The target was a DUF5615 domain-containing protein from Bacteroidota: MKLLFDQNILHRIIKILEAGFSSCDQIRRLRLEDKSDKEIWTFAGKNDYVIVTFDADFYEFSNLYGHPPKIIWLRFGNNTTFGIAEVLIKKKQLINDFIEQDEFSCLEIQ

The starting nanobody, numbered sequentially along its chain, was: QVQLVESGGGLVQAEGSLRLSCLVSGDTSGVEWMGWYRQAPGKQREFVARITIDDVILYADSVRGRFTISKDNSKKTLYLQMGSLQPEDTAVYYCRLDTRGSYWGQGTQVTVSS

In silico complex, binder last:
């Protein structure tokens, strides 16, 4: 499963998640930071990424267009890169189940 | 034994709002998640929303952006805030609590007029 992290999440998270989440990447690391939100959305869908974000922008795109791509919307408070990674690792099974279920576009984690 | 009692249903006009409540009583040890389902006349019961004990939330795509699930552990109450209601939201809404098995409430009727 491939997670694409929004630029607000430091790219170091990719290495921390390496054992649990294969082929993750991050918008700035892929040199997509100058692309429009729609272009990033389209890229993620074509490349089988699930977008991980704290922002409402991709959530709003998910509301309008559904999936692909699917969205994991993080709604918990201030957290370090390690803290974000711990949450994702702890909830790996729930995330896998969500990704496998074709009828759902967005998972919220509070 | 666990009992679930829904309330807050009623008749509301399109674009209106309602808040459903589900009071949980009994032994809730081992609860993994709680949620809402609905059944419209002549249709199968369908998933609406769930929240896990550790606050992972999932909505049916048809209600995302309009409905909000929440819980208040001190009141042992699950909520569903429903906004921008449409006639197709008309259904009996059921609270569900999941442990080793499933517990269901008796349901509360929501009717949205056009």
């Amino acid at each position: 499963m491939k997670l694409l992290f929004d630029q607000n999440i430091l790219h170091r998270i990719i290495k921390i998640l390496e054992a649990g989440f294969s082929s993750c990447d991050q918008i700035r690391r892929l040199r997509l930071e100058d692309k429009s939100d729609k272009e990033i959305w389209t890229f993620a869908g074509k490349n089988d990424y699930v977008i991980v974000t704290f922002d409402a922008d991709f959530y709003e795109f998910s509301n309008l267009y559904g999936h692909p791509p699917k969205i994991i919307w993080l709604r918990f408070g201030n957290n370090t890169t390690f803290g974000i990674a711990e949450v994702l690792i702890k909830k790996k099974q729930l995330i896998n189940d969500f990704i496998e279920q074709d009828e759902f576009s967005c998972l919220e984690i509070q | 034994q666990v009992q679930l009692v829904e309330s807050g249903g009623g008749l509301v006009q399109a674009e209106g709002s309602l808040r459903l409540s589900c009071l949980v009583s009994g032994d809730t040890s081992g609860v993994e998640w709680m949620g809402w389902y609905r059944q419209a006349p002549g249709k199968q019961r369908e998933f609406v929303a769930r929240i896990t004990i550790d606050d992972v939330i999932l909505y049916a795509d048809s209600v995302r952006g309009r409905f909000t699930i929440s819980k208040d552990n001190s009141k042992k109450t699950l909520y569903l805030q429903m906004g921008s209601l449409q006639p197709e939201d008309t259904a009996v809404y059921y609270c569900r609590l999941d442990t080793r098995g499933s517990y269901w409430g008796q349901g509360t009727q929501v009717t949205v007029s056009s």

All structures and binding outcomes described here were computed rather than measured.

The first variant, D55P/V56F/I57N/L58W in the binder's CDR2, was predicted to lose affinity relative to the starting design, our initial reference. D55 and I57 had made backbone hydrogen bonds with target Q110 and E108, respectively. V56 had rested against target K91, L94 and L107, and L58 against F98, F104 and L107. No reliable pose emerged. Proline lacks an amide hydrogen and the aromatics may have been too bulky, but four simultaneous swaps could not be disentangled.

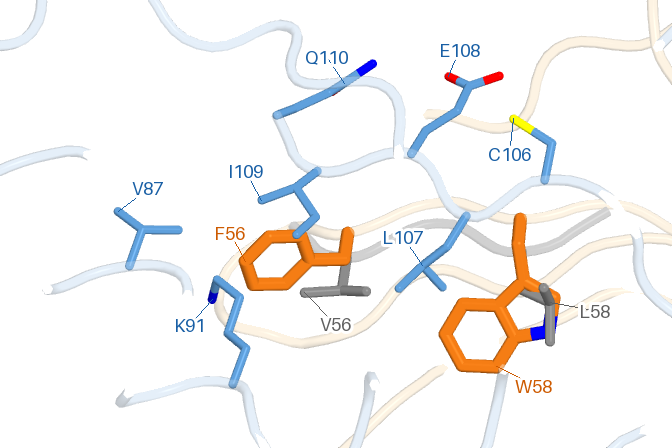
L58W and V56F overlaid on the earlier pose near target K91, L107 and E108, with old side chains gray, new ones orange and target residues blue. In every panel, a dashed line is a polar contact in that particular model; the description keeps to bonds found in a majority of the models.

With I57L, predicted binding went up, and this became the reference. Leucine kept the backbone bond to target E108 and the packing on Q110. Elsewhere, binder D54 lost its backbone bond to target K91 and L58 lost touch with L107, so the contacts did not explain the gain.

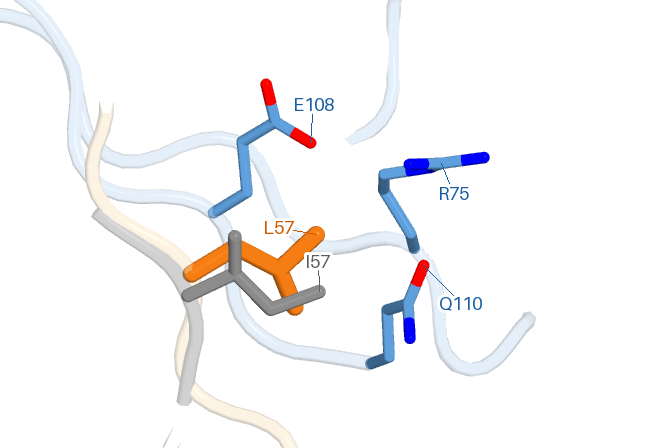
I57L beside target R75, E108 and Q110.

The L57V/L58F variant bound far worse in the prediction and could not be placed with confidence. Valine shortened the side chain lying on target Q110, while phenylalanine put a rigid ring where leucine had fitted against F98 and F104. Either could have spoiled the fit.

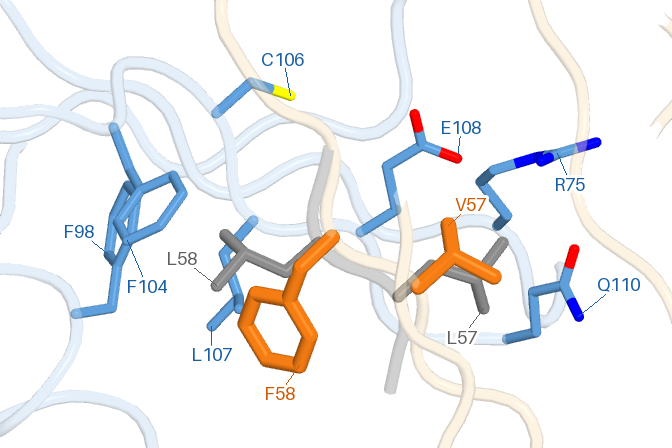
L58F and L57V overlaid on the earlier pose near target F98, F104, E108 and Q110.

Y59K was predicted to cost affinity. The binder's tyrosine had packed on target E108, and although a lysine might seem a natural partner for glutamate, the model gave no dependable pose to support such a pairing.

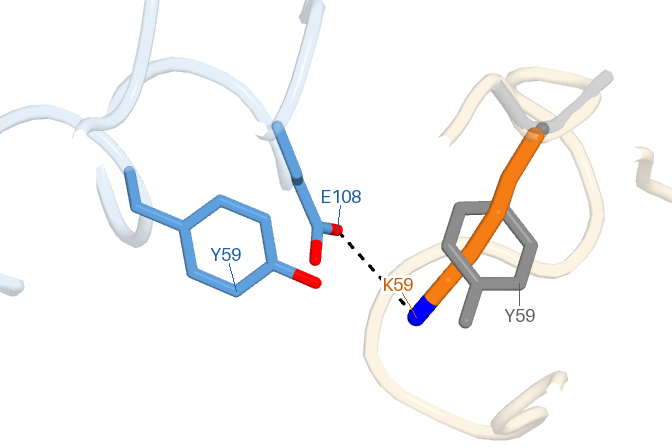
Binder Y59K beside target Y59 and E108.

For D55P/L57E/L58F/Y59T, computed binding fell steeply, with no convincing complex. These swaps changed the residues meeting target Q110, E108, F98 and F104 all at once. A glutamate at 57 might have been repelled by target E108, though that was only one possible cause.

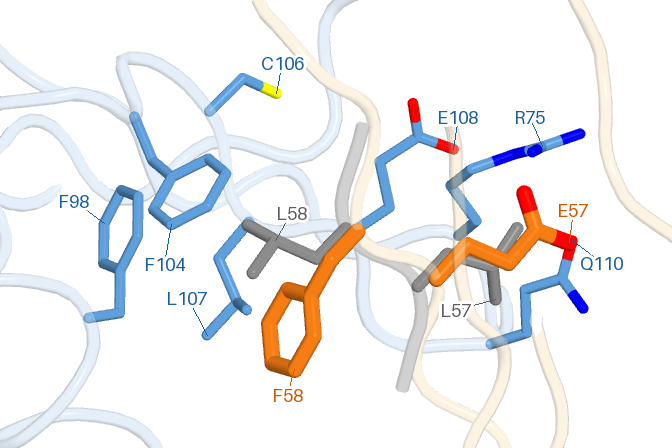
L58F and L57E overlaid on the earlier pose near target F98, F104 and E108.

The I51N/D55H/V56F/L57H variant was also modelled as a much poorer binder, its position uncertain. I51 had only grazed target Q110. The other swaps put rings into the CDR2 stretch that ran along target Q110 and E108 and reached L94 and L107, perhaps crowding it.

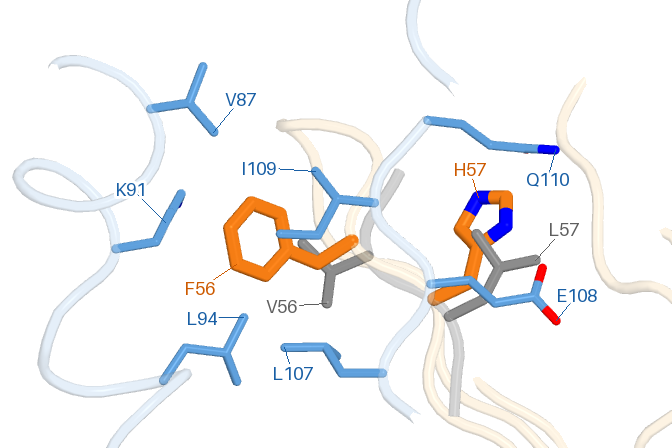
V56F and L57H near target K91, L94, L107 and Q110.

D55P/V56L/L57Y/Y59F was expected to lose a great deal of affinity and gave no trustworthy pose. V56L and Y59F were chemically mild changes to residues facing target L94 and E108, but they arrived with a proline and a large tyrosine at the two backbone-bonded positions, so neither could be judged alone.

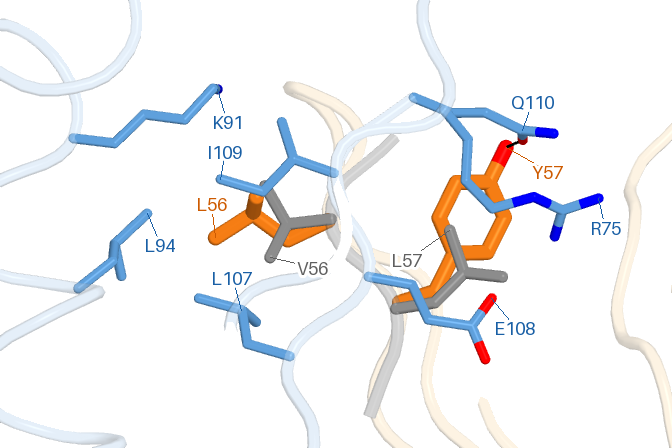
V56L and L57Y near target L94, L107, E108 and Q110.

With L58R, predicted binding dropped sharply. Leucine had lain against target F98 and F104, and with arginine the binder found no settled position. This single swap suggested that the aromatic patch needed a hydrophobic partner and accommodated a long, charged one poorly.

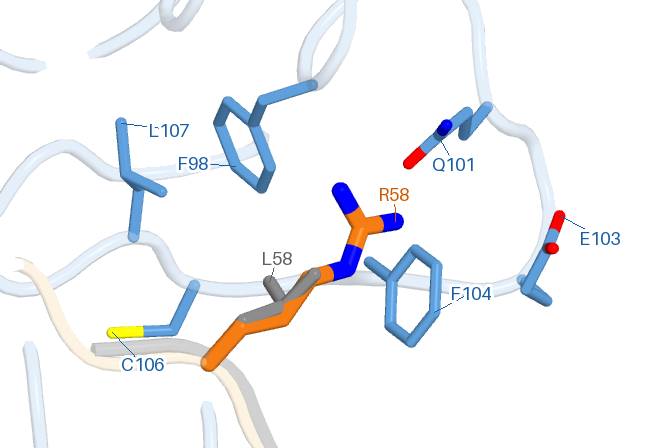
L58R overlaid on the earlier pose near target F98, E103 and F104.

The D55N/Y59K variant bound better in the prediction and took over as the reference. N55 kept the backbone bond to target Q110 but no longer packed on it, and K59 traded the tyrosine's contact with E108 for glancing ones with target Y59, E103 and F104. Binder L58 regained target L107. In the framework, D61 gained a backbone bond and packing with target E103, while R64 gave up its side-chain contacts with S62 and N63.

Since Y59K alone had scored worse, D55N made the difference in the lysine background. Q110 ended the target chain as modelled, so removing a negative charge near that terminus and E108 may have helped.

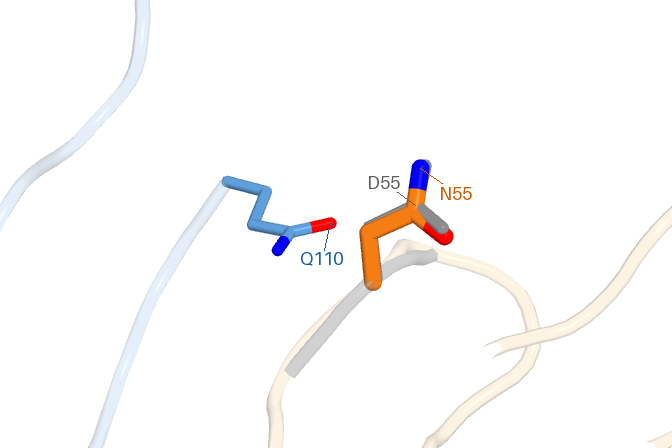
D55N beside target Q110.

L57I/T99S was predicted to leave affinity about the same and was not carried forward. Isoleucine matched leucine's backbone bond to target E108 and its packing on E108 and Q110. Position 99, in CDR3, made no lasting target contact either way. Binder K59 picked up a hydrogen bond to target Y59, without evident benefit.

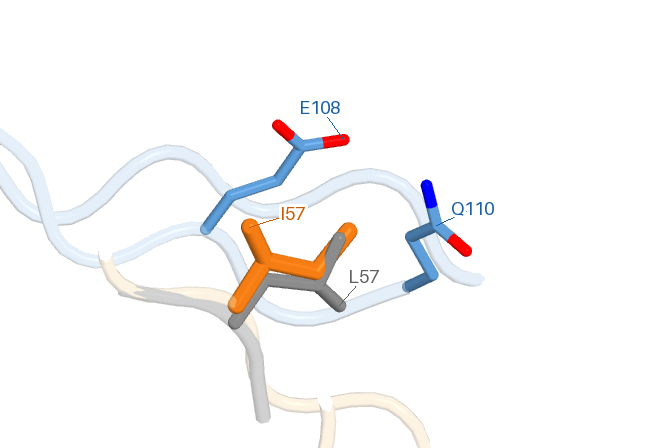
L57I beside target E108 and Q110.

For R50L/T52G/N55D/V56P, computed binding was far down and the pose unresolved. R50 and T52 had no persistent target contacts, though they may have supported CDR2. N55D restored the charge beside target Q110, and proline constrained the backbone where valine had met K91, L94 and L107.

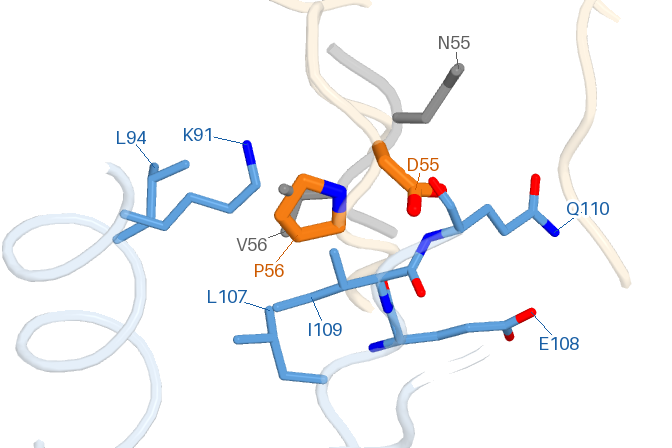
V56P and N55D overlaid on the earlier pose near target K91, L94, L107 and Q110.

The L57I/L58K variant bound much more weakly in the model, again without a credible pose. As L57I had been tolerated alongside T99S, suspicion fell on the lysine, which brought a charge to target F98, F104 and L107, much as arginine had.

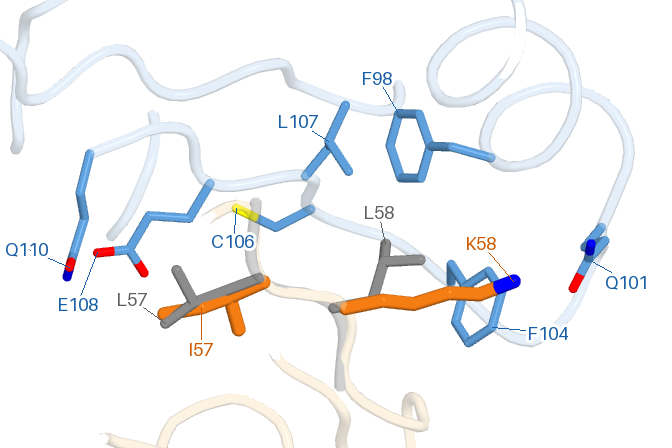
L58K and L57I overlaid on the earlier pose near target F98, F104, L107 and E108.

L58T carried a large predicted loss of affinity and left the placement in doubt. Threonine is uncharged, so charge could not be the whole problem at 58. Short and polar, it presumably could not cover target F98, F104 and L107 as leucine had.

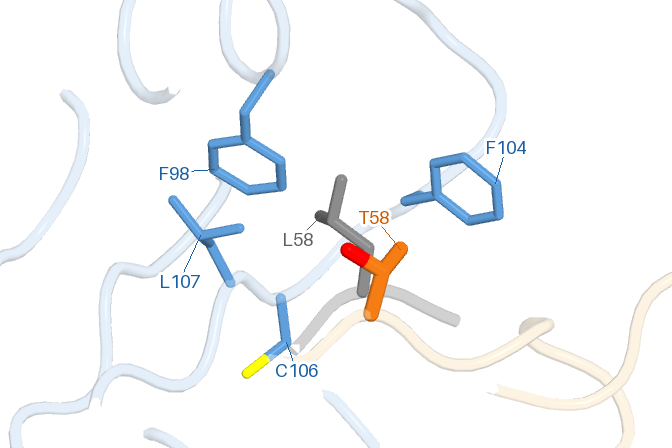
L58T near target F98, F104 and L107.

With V56E, predicted binding was heavily reduced, although the complex could still be read. Glutamate kept the packing on target K91 and L94 and formed a salt bridge with K91, and binder K59 bonded to target Y59. However, the contact with L107 disappeared, and binder D54 lost its own bridge to K91. The swap seemed merely to exchange one salt bridge for another while putting a charge on a hydrophobic surface.

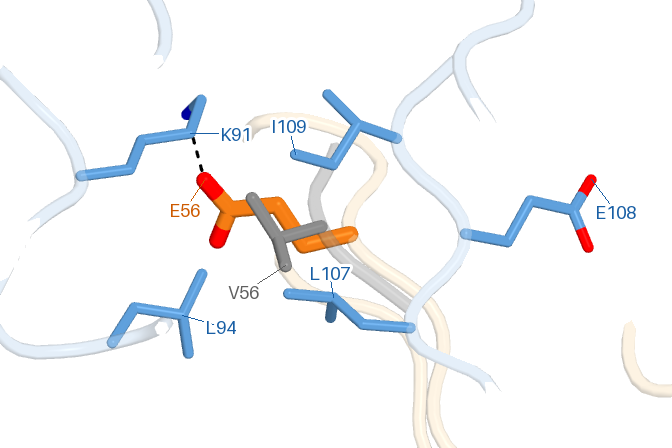
V56E among target K91, L94, L107 and I109.

The M34L/T52S/N55G/L57I variant bound better in the calculation and became the reference. Positions 34 and 52 had no steady hold on the target before or after. G55 preserved the backbone bond to target Q110, and I57 kept leucine's contacts with E108 and Q110. Binder K59 gained the bond to target Y59, while D61 lost its bond to the S105 backbone and G65 its bond to N63. Glycine may have eased the CDR2 turn, but no swap could be credited individually.

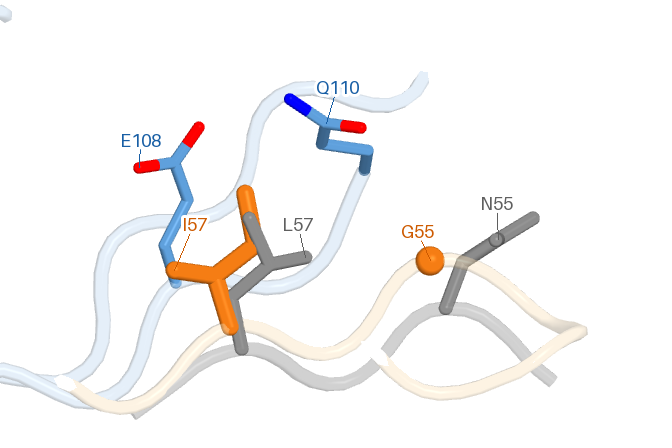
L57I and N55G beside target E108 and Q110.

W33Y, in CDR1, was predicted to lose much of the reference's affinity. Tryptophan had packed on target L94, whereas tyrosine only brushed it. The smaller ring apparently left this hydrophobic contact underfilled.

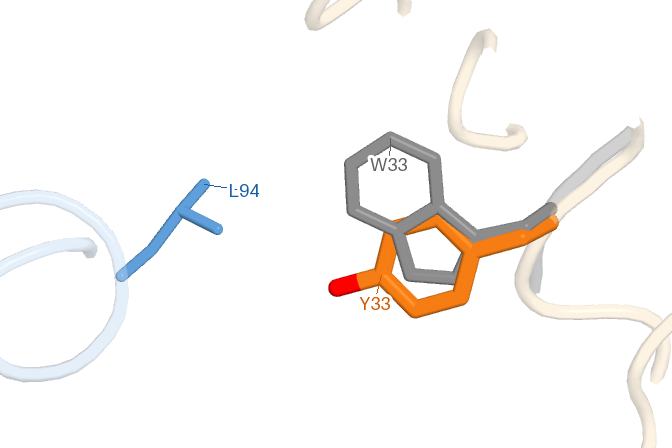
W33Y beside target L94.

With G55A, computed binding fell a long way, even though the backbone bond to target Q110 survived. The contacts offered no explanation. Glycine, asparagine and aspartate all adopt turn conformations that are costly for alanine, so backbone strain was a plausible reading.

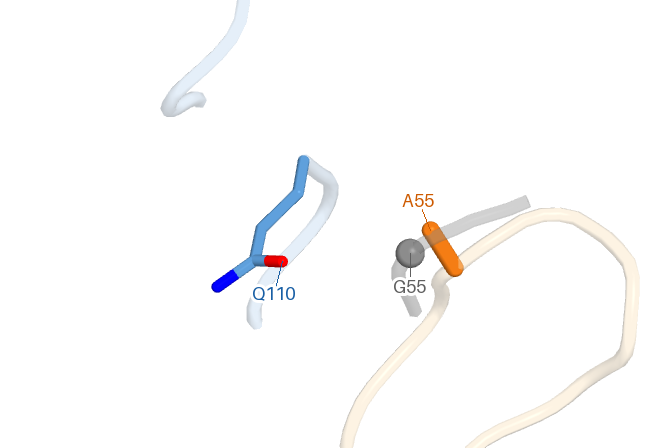
G55A beside target Q110.

The L34M/S52T/L58N/K59Y variant bound far worse in the model and had no well-defined pose. Three swaps restored starting residues, including the one that removed the lysine bonded to target Y59. L58N put a polar amide against target F98, F104 and L107. It was the likeliest culprit given L58T, though it was not isolated.

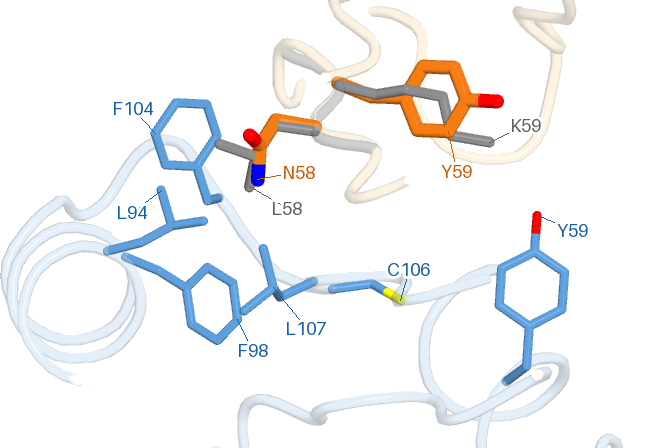
Binder L58N and K59Y overlaid on the earlier pose near target Y59, F98, F104 and L107.

The best design overall was therefore the M34L/T52S/N55G/L57I variant, predicted to bind far better than the start, with a moderately confident interface. Position 57 had returned to isoleucine, leaving M34L, T52S, D55G and Y59K as the net changes: QVQLVESGGGLVQAEGSLRLSCLVSGDTSGVEWLGWYRQAPGKQREFVARISIDGVILKADSVRGRFTISKDNSKKTLYLQMGSLQPEDTAVYYCRLDTRGSYWGQGTQVTVSS

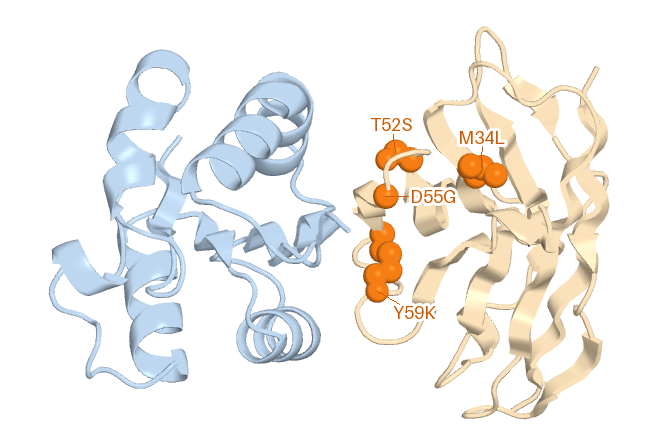
The final complex, with the target pale blue, the binder pale orange and side chains that differ from the start as orange spheres.

Against this target, the predictions favored a CDR2 whose backbone paired with target E108 and Q110 while aliphatic side chains covered the adjoining hydrophobic surface. That meant valine at binder 56 against target K91, L94, L107 and I109, isoleucine or leucine at 57, and leucine at 58 against F98, F104 and L107. Every variant that replaced V56 or L58 fared worse. Position 55 did best in designs with glycine or asparagine, and the large ring of W33 was preferred on target L94. Lysine at 59 reached target Y59 but appeared in improved designs only together with a change at 55.

Around this core, binder D54 formed a salt bridge with target K91, and the framework contributed F47 on target F104, D61 at E103 and S105, and R64 at S62, N63 and G66, though none of these binder residues was varied. The predictions argued against charged or small polar side chains at 58, glutamate at 56, alanine at 55 and a smaller ring at 33. Prolines and bulky rings within 55 to 58 also looked unfavorable, but were only ever tried in combination.